Side-chain replacements in a minibinder for an effector-binding domain

A methionine sits on a surface loop of the target, an effector-binding domain-containing protein, offering a flexible, nonpolar side chain to a partner. The site around it combines aromatic rings, aliphatic groups and several acidic residues. The binder is a 65-residue miniprotein with three helices. All structures and effects on binding described here come from computation, not experiment.

Target sequence: MDYEIKLLDLPAQPVLIMHAVLPVEKLPEFFGKAFGGVMAYLGEIGEAPTGMPFGAYYNLDMSALEIEAGFPVAHKLPDRGELLCKEIPAGKFVSTVHRGAYDTMVPAYEAMTEWAKTNHLEPSGVAYEYYLNDPSADPSIVAETEVRFPVKE

Starting binder sequence: SDEERARELFEELRAIAEEKREEKREEGDPLAFSYDPLISVLDIAFVREGIEVDVLERIVDYYKN

Modelled complex:
């Protein structure tokens, strides 16, 4: 499968997230709690996210997955309980959009890794996934997921 | 073989994710897709690092109990 891969140069991005280290089977509960919690907080203060929900994957340890989940926001906000305001650092990101089911994403990751290598870029080891639509809302929708790898300069 | 058993467990996990997604949709939960990233990260980890069958069995057992 051929991917359109881009190198993005992005400013620092404020985000509102939850952070966890968890056994992977708890990931769906965590995403629901994080995404729901962020939307509830923003709704209470009359604001909206500035981009799509995302997950940040820091490792592949299925017994202790380090994950952050949440939304980009317009500006820094106070922490609230388990909700933390952080920044995705400014910098360069290898990026592609995967269209298809979630069990078909390995080729996108492989293509991005090879593309980075060919272009002399070193991924820092974090994978960002932005969930661009929800195919469960309409069975005719093909899932779209943007994957970003931050790279070292 | 361990690889064959792992593929059976992945098929079972896909079926569980579909069932859970449907339940969340019926509840009106706007984040019904939350089970799909689970399948993705497991597939990536299996291909890149290998996952022991016992780990996959633990995950399936979690959703059945």
């Amino acid at each position: 499968m051929d991917y359109e891969i881009k190198l993005l140069d992005l400013p620092a991005q404020p985000v509102l997230i939850m952070h966890a280290v968890l056994p992977v089977e708890k990931l769906p509960e965590f995403f629901g709690k994080a995404f729901g919690g962020v939307m509830a907080y923003l709704g209470e203060i009359g604001e909206a996210p500035t981009g799509m929900p995302f997950g940040a994957y820091y490792n592949l340890d299925m017994s202790a997955l380090e994950i952050e989940a949440g939304f980009p926001v317009a500006h820094k906000l106070p922490d609230r309980g388990e909700l933390l305001c952080k920044e995705i650092p400014a910098g360069k990101f290898v990026s592609t959009v995967h269209r298809g089911a979630y069990d078909t994403m390995v080729p996108a990751y492989e293509a991005m890794t090879e593309w980075a290598k060919t272009n002399h870029l070193e991924p820092s080891g974090v994978a960002y996934e932005y969930y661009l639509n929800d195919p469960s809302a309409d069975p005719s929708i093909v899932a779209e997921t943007e994957v970003r790898f931050p790279v070292k300069e | 073989s361990d690889e064959e058993r792992a593929r059976e467990l992945f098929e079972e996990l896909r079926a569980i994710a579909e069932e859970k997604r449907e339940e969340k949709r019926e509840e009106g939960d706007p984040l019904a897709f939350s089970y799909d990233p689970l399948i993705s990260v497991l597939d990536i980890a299996f291909v890149r690092e290998g996952i022991e069958v016992d780990v996959l069995e633990r995950i399936v057992d979690y959703y059945k109990n």

In the starting model, the binder's second helix lies across the site, its third helix meets the target's Glu25, and its first helix reaches the target's Asp103. The loop methionine is the target's Met62. Each design below makes one replacement in the current lead, meaning the best design so far, and is compared with it.

Design 1. F33M, early in the binder's second helix, leaves the modelled interface essentially unchanged. Phe33 rests against the target's Phe35, Tyr131 and Asp134, and methionine keeps only the latter two. A flexible nonpolar chain apparently substitutes adequately for the ring. The starting design remains the current lead.

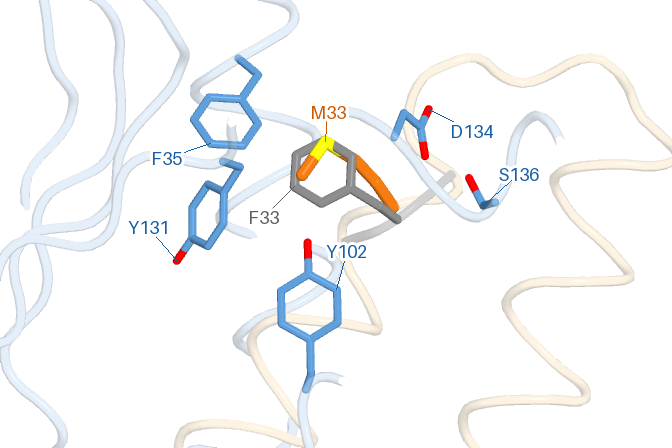
F33M near the target's Phe35, Tyr131 and Asp134, with the old side chain in gray, the new one in orange and target residues in blue. Throughout, dashed lines are the polar contacts of just the one model drawn; only those that persist from model to model count as bonds in the text.

Design 2. With S40G, in the middle of the second helix, the modelled interface improves. Serine lies against the target's Tyr102, whereas glycine only grazes it, and the binder's Leu31 loses touch with the target's Phe35. These losses do not explain the gain, although removing a hydroxyl might relieve crowding or the cost of burying a polar group. S40G is carried forward in the current lead.

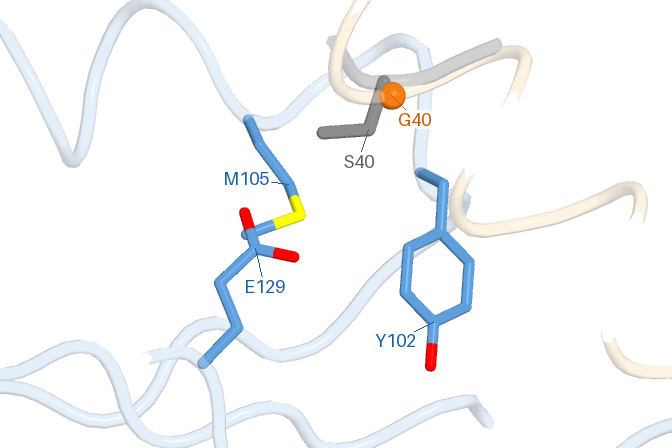
S40G with the target's Tyr102, Met105 and Glu129.

Design 3. The modelled interface deteriorates sharply with E49G, at the end of the second helix. Glu49 leans on the target's Leu60, while glycine makes no consistent contact. Despite its charged tip, glutamate has methylene groups that can cover a nonpolar neighbor, and losing that cover probably contributes. Glu49 is retained.

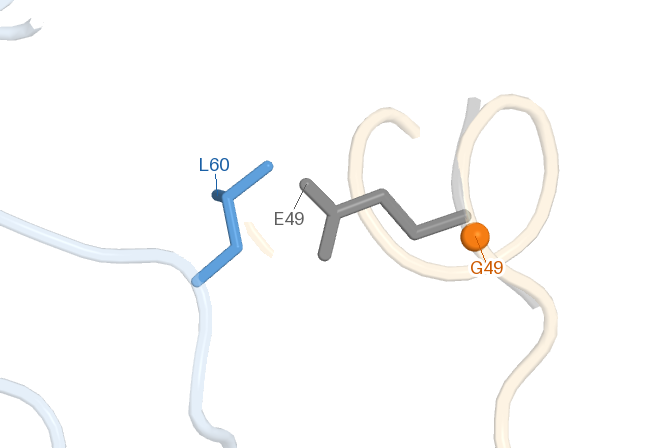
E49G beside the target's Leu60.

Design 4. L31K, in the loop before the second helix, makes the modelled interface deteriorate greatly. In the current lead, Leu31 touches the target's Pro28, but lysine finds no lasting partner. A charged amine favors water, so it plausibly draws the side chain away from this nonpolar surface. Leucine stays.

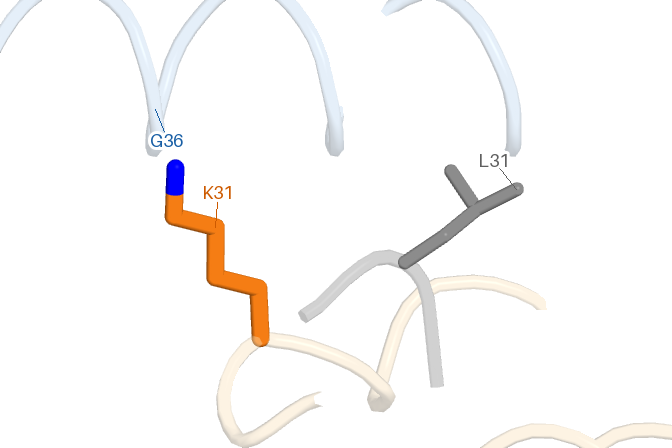
L31K near the target's Gly36, with the old binder laid onto the new pose.

Design 5. When D36S is made in the second helix, the modelled interface deteriorates. Both aspartate and serine contact the target's Tyr102, so the contacts offer no clear explanation. A negative charge near a helix's amino end often stabilizes it, and that benefit may be lost. The replacement is discarded.

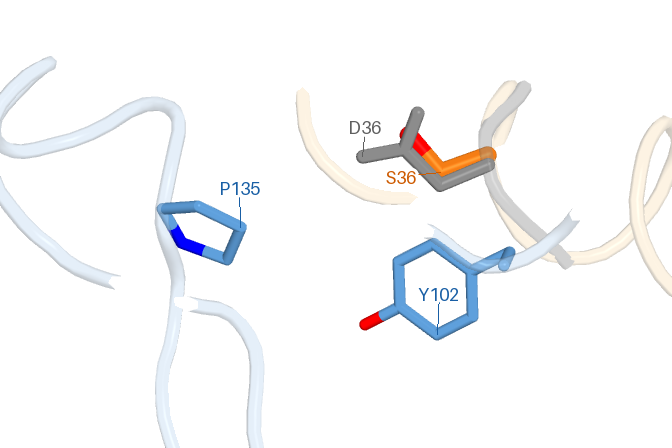
D36S with the target's Tyr102 and Pro135.

Design 6. I39G, also in the second helix, brings a large deterioration in the modelled interface. Ile39 sits against the target's Asp103, but the glycine variant cannot be placed on the target with confidence, so its contacts are unknown. Losing a bulky side chain and putting a second glycine next to the binder's Gly40 may leave the helix too flexible. The current lead keeps Ile39.

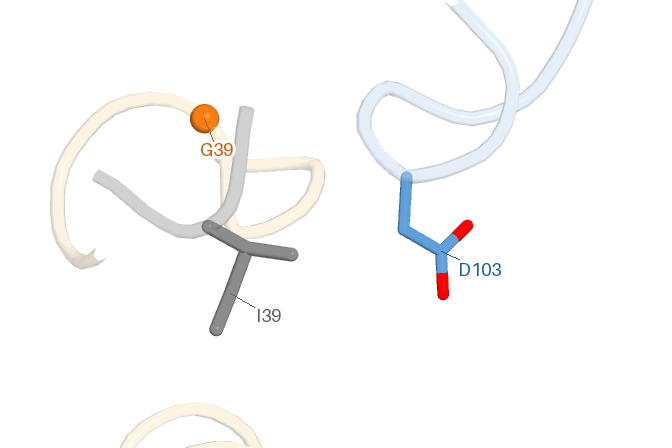
I39G near the target's Asp103, with the variant laid onto the earlier design's pose.

Design 7. The modelled interface deteriorates severely on introducing I44P into the second helix. Isoleucine contacts the target's Leu60 and Tyr109, whereas the proline variant yields no reliable binding geometry. Proline lacks the amide hydrogen needed for helical hydrogen bonding, so it probably distorts the helix as well as removing nonpolar bulk. It is not adopted.

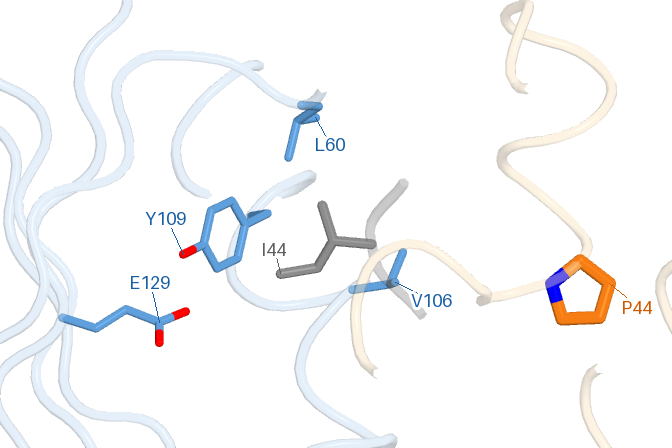
I44P among the target's Leu60, Val106, Tyr109 and Glu129, with the variant laid onto the earlier design's pose.

Design 8. Y62F removes a hydroxyl from the third helix, and the modelled interface deteriorates. Either ring lies along the target's Glu25 and Lys26. However, the binder's neighboring Tyr63 no longer nestles against Glu25, while its Leu31 regains the target's Phe35. Tyrosine's polar tip may better suit this charged patch and help position the next ring. Tyr62 remains.

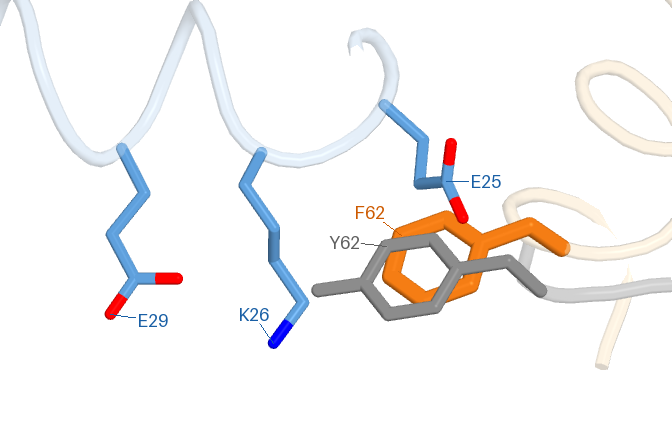
Y62F with the target's Glu25, Lys26 and Glu29.

Design 9. Under V41A, midway along the second helix, the modelled interface deteriorates. Valine meets the ring of the target's Tyr57, but alanine only brushes that residue and the target's Met62. Alanine is the better helix former, which suggests that the cost comes from nonpolar space left unfilled. Valine is kept.

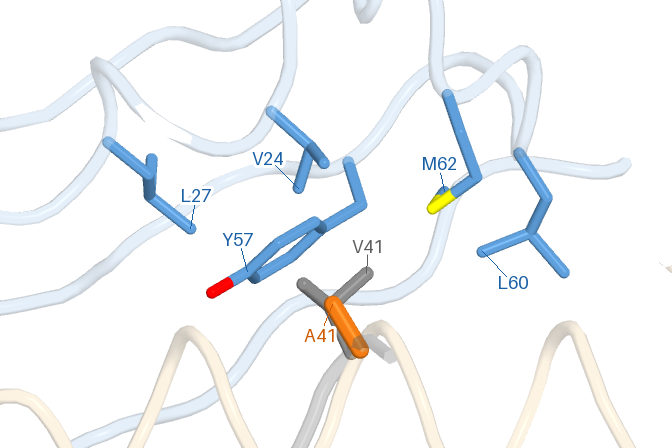
V41A with the target's Tyr57, Leu60 and Met62.

Design 10. I44M causes the modelled interface to deteriorate. Methionine preserves isoleucine's contacts with the target's Leu60 and Tyr109 and extends to its Met105 and Val106. Touching more residues thus need not mean fitting better. Compact, branched isoleucine may supply the needed bulk with less loss of side-chain freedom, and it stays in the current lead.

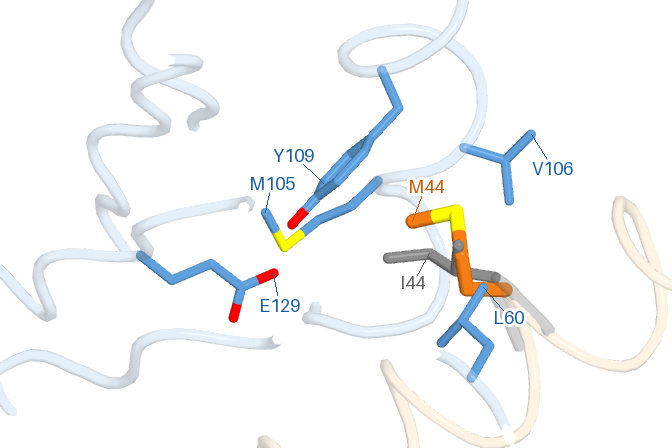
I44M among the target's Leu60, Met105, Val106 and Tyr109.

Design 11. The modelled interface deteriorates with V41T. Threonine has nearly valine's shape and still meets the target's Tyr57, although the binder's Leu42 loses contact with the target's Val24. Exchanging a methyl for a hydroxyl probably puts a polar group in unfavorable surroundings. Together with the alanine result, this suggests that position 41 needs both bulk and nonpolar character. Val41 is retained.

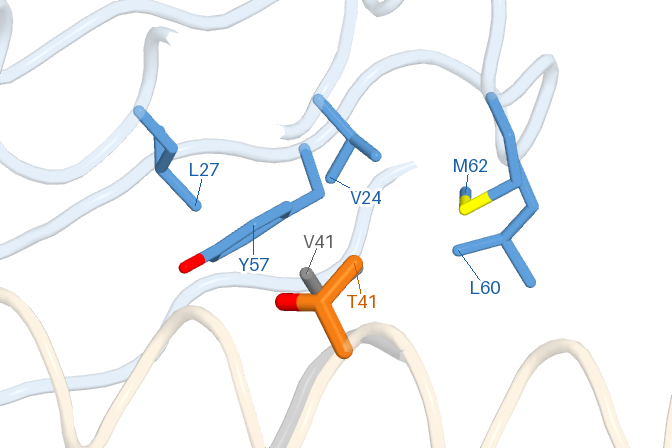
V41T with the target's Val24, Leu27 and Tyr57.

Design 12. E49D shortens an acidic side chain in the second helix, and the modelled interface deteriorates. Glutamate rests on the target's Leu60, which aspartate scarcely reaches. Because the charge is preserved, the likely cause is the loss of nonpolar cover, as with glycine. The current lead is unchanged.

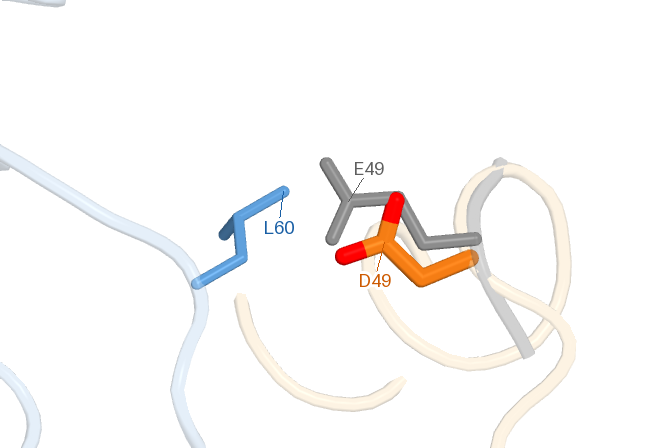
E49D beside the target's Leu60.

Design 13. With P37I, early in the second helix, the modelled interface improves greatly. Isoleucine meets the same target rings as proline: Phe31, Tyr102 and Tyr131. Around it, the binder's Leu31 gains contact with the target's Phe35, its Phe33 with the target's Tyr102, and its Val41 with the target's Leu27. The larger side chain probably fills the aromatic cluster better, and freeing the backbone from proline may let its neighbors settle. This design, carrying S40G and P37I, becomes the current lead.

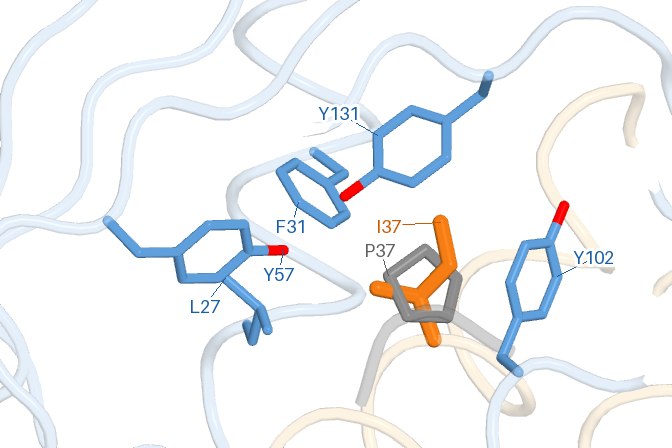
P37I among the target's Phe31, Tyr102 and Tyr131.

Design 14. Y35F, in the second helix, makes the modelled interface deteriorate. Both rings lie against the target's Pro28. Elsewhere, the binder's Arg48 gains a hydrogen bond to the target's Thr113, while its Arg58 loses close contact with the target's Ser63. These distant shifts do not readily explain why the hydroxyl is preferred. Tyr35 stays.

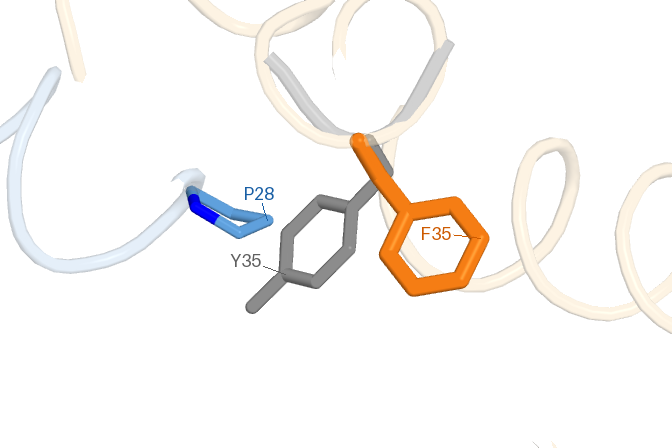
Y35F beside the target's Pro28.

Design 15. The modelled interface deteriorates when S34Y enlarges a side chain early in the second helix. Serine touches the target's Pro28 and Phe31, and tyrosine adds its Gly32 and Phe35, which the binder's Leu31 then loses. The binder's Val41 also parts from the target's Leu27. The ring appears to displace existing packing, a cost that new contacts from the binder's Arg48 and Val55 do not offset. Serine is kept.

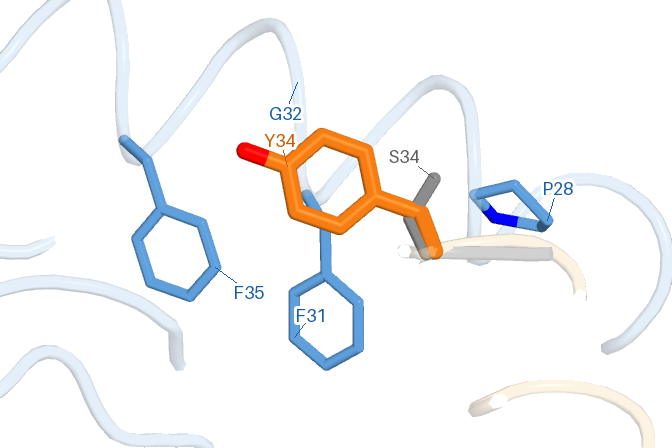
S34Y with the target's Pro28, Phe31, Gly32 and Phe35.

Design 16. After D43Q, in the second helix, the modelled interface deteriorates. Aspartate lies against the target's Asp103, whereas glutamine only skims that residue and the target's Val106. The binder's Arg48 and Val55 gain contacts, but its Val41, Leu42 and Arg58 loosen from the target's Leu27, Val24 and Ser63, respectively. Separating two negative charges might be expected to help, yet the altered packing seems to matter more. Asp43 remains.

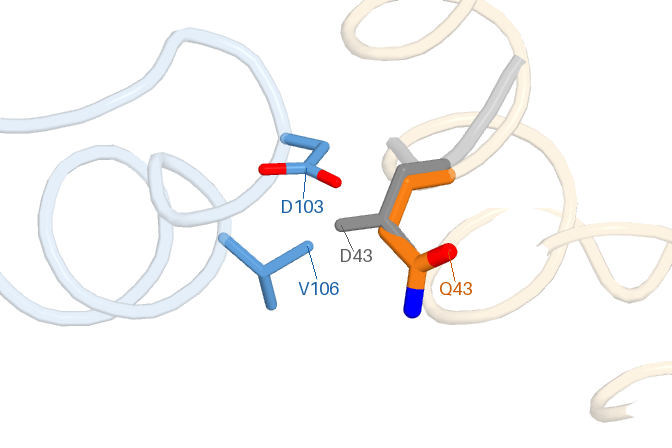
D43Q with the target's Asp103 and Val106.

Design 17. E49V has no appreciable effect on the modelled interface. Like glutamate, valine rests against the target's Leu60. Glycine and aspartate give up most or all of that contact and fare worse, so position 49 appears to need nonpolar contact rather than charge or length as such. With no clear gain, the current lead keeps Glu49.

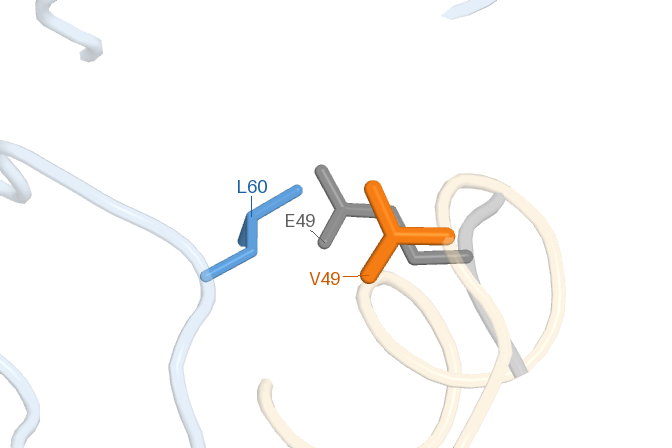
E49V beside the target's Leu60.

Design 18. The modelled interface holds about steady with R14K, in the first helix. Arginine forms a salt bridge with the target's Asp103, but lysine makes only glancing contact, and the binder's Ile39 also loses touch with that aspartate. The bridge apparently adds little, at least while a positive charge remains nearby. The replacement is not carried forward.

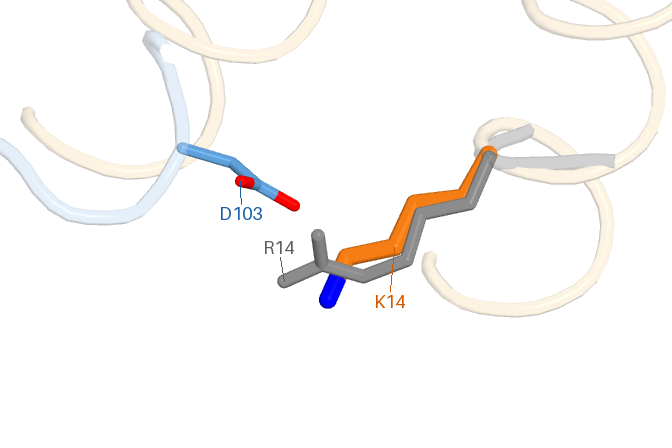
R14K near the target's Asp103.

The best design overall is design 13, which combines S40G and P37I. Its modelled interface is greatly improved over the starting one and is predicted with confidence.

Final binder sequence: SDEERARELFEELRAIAEEKREEKREEGDPLAFSYDILIGVLDIAFVREGIEVDVLERIVDYYKN

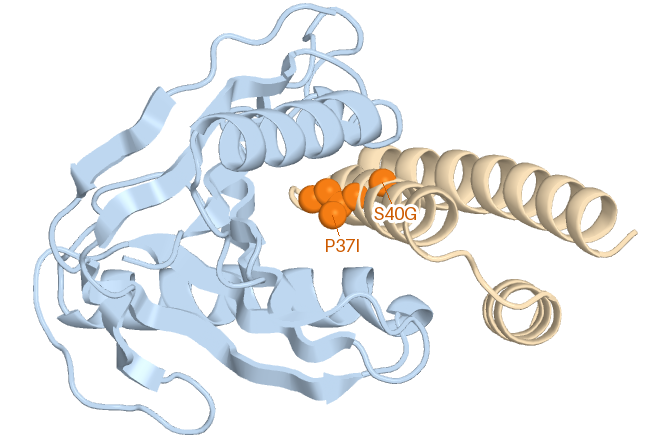
The whole final complex, with the target in pale blue, the binder in pale orange and the side chains that differ from the start as orange spheres.

For this target, the predictions favor an intact second helix presenting well-fitted nonpolar side chains. Isoleucine at binder position 37 suits the target's Phe31, Tyr102 and Tyr131. Valine at 41 meets the target's Leu27, Tyr57 and Met62, and isoleucine at 44 meets its Leu60 and Tyr109. Position 49 needs a side chain that covers the target's Leu60, as glutamate or valine can. Leucine is favored at 31 and isoleucine at 39, while small residues do better at 34 (serine) and 40 (glycine).

Among the binder's polar residues, the predictions favor keeping aspartate at 36 and 43 and tyrosine at 35 and 62. In the final model, the binder's Arg58 forms a salt bridge with the target's Glu25 and its Tyr63 hydrogen-bonds to that residue's backbone, though neither was tested by replacement. Position 33 tolerates methionine and position 14 lysine.

The predictions argue against proline at binder position 44, glycine at 39 or 49, lysine at 31, and a smaller or more polar residue at 41. They also disfavor tyrosine at 34 and methionine at 44, which touch more of the target yet give a poorer modelled interface.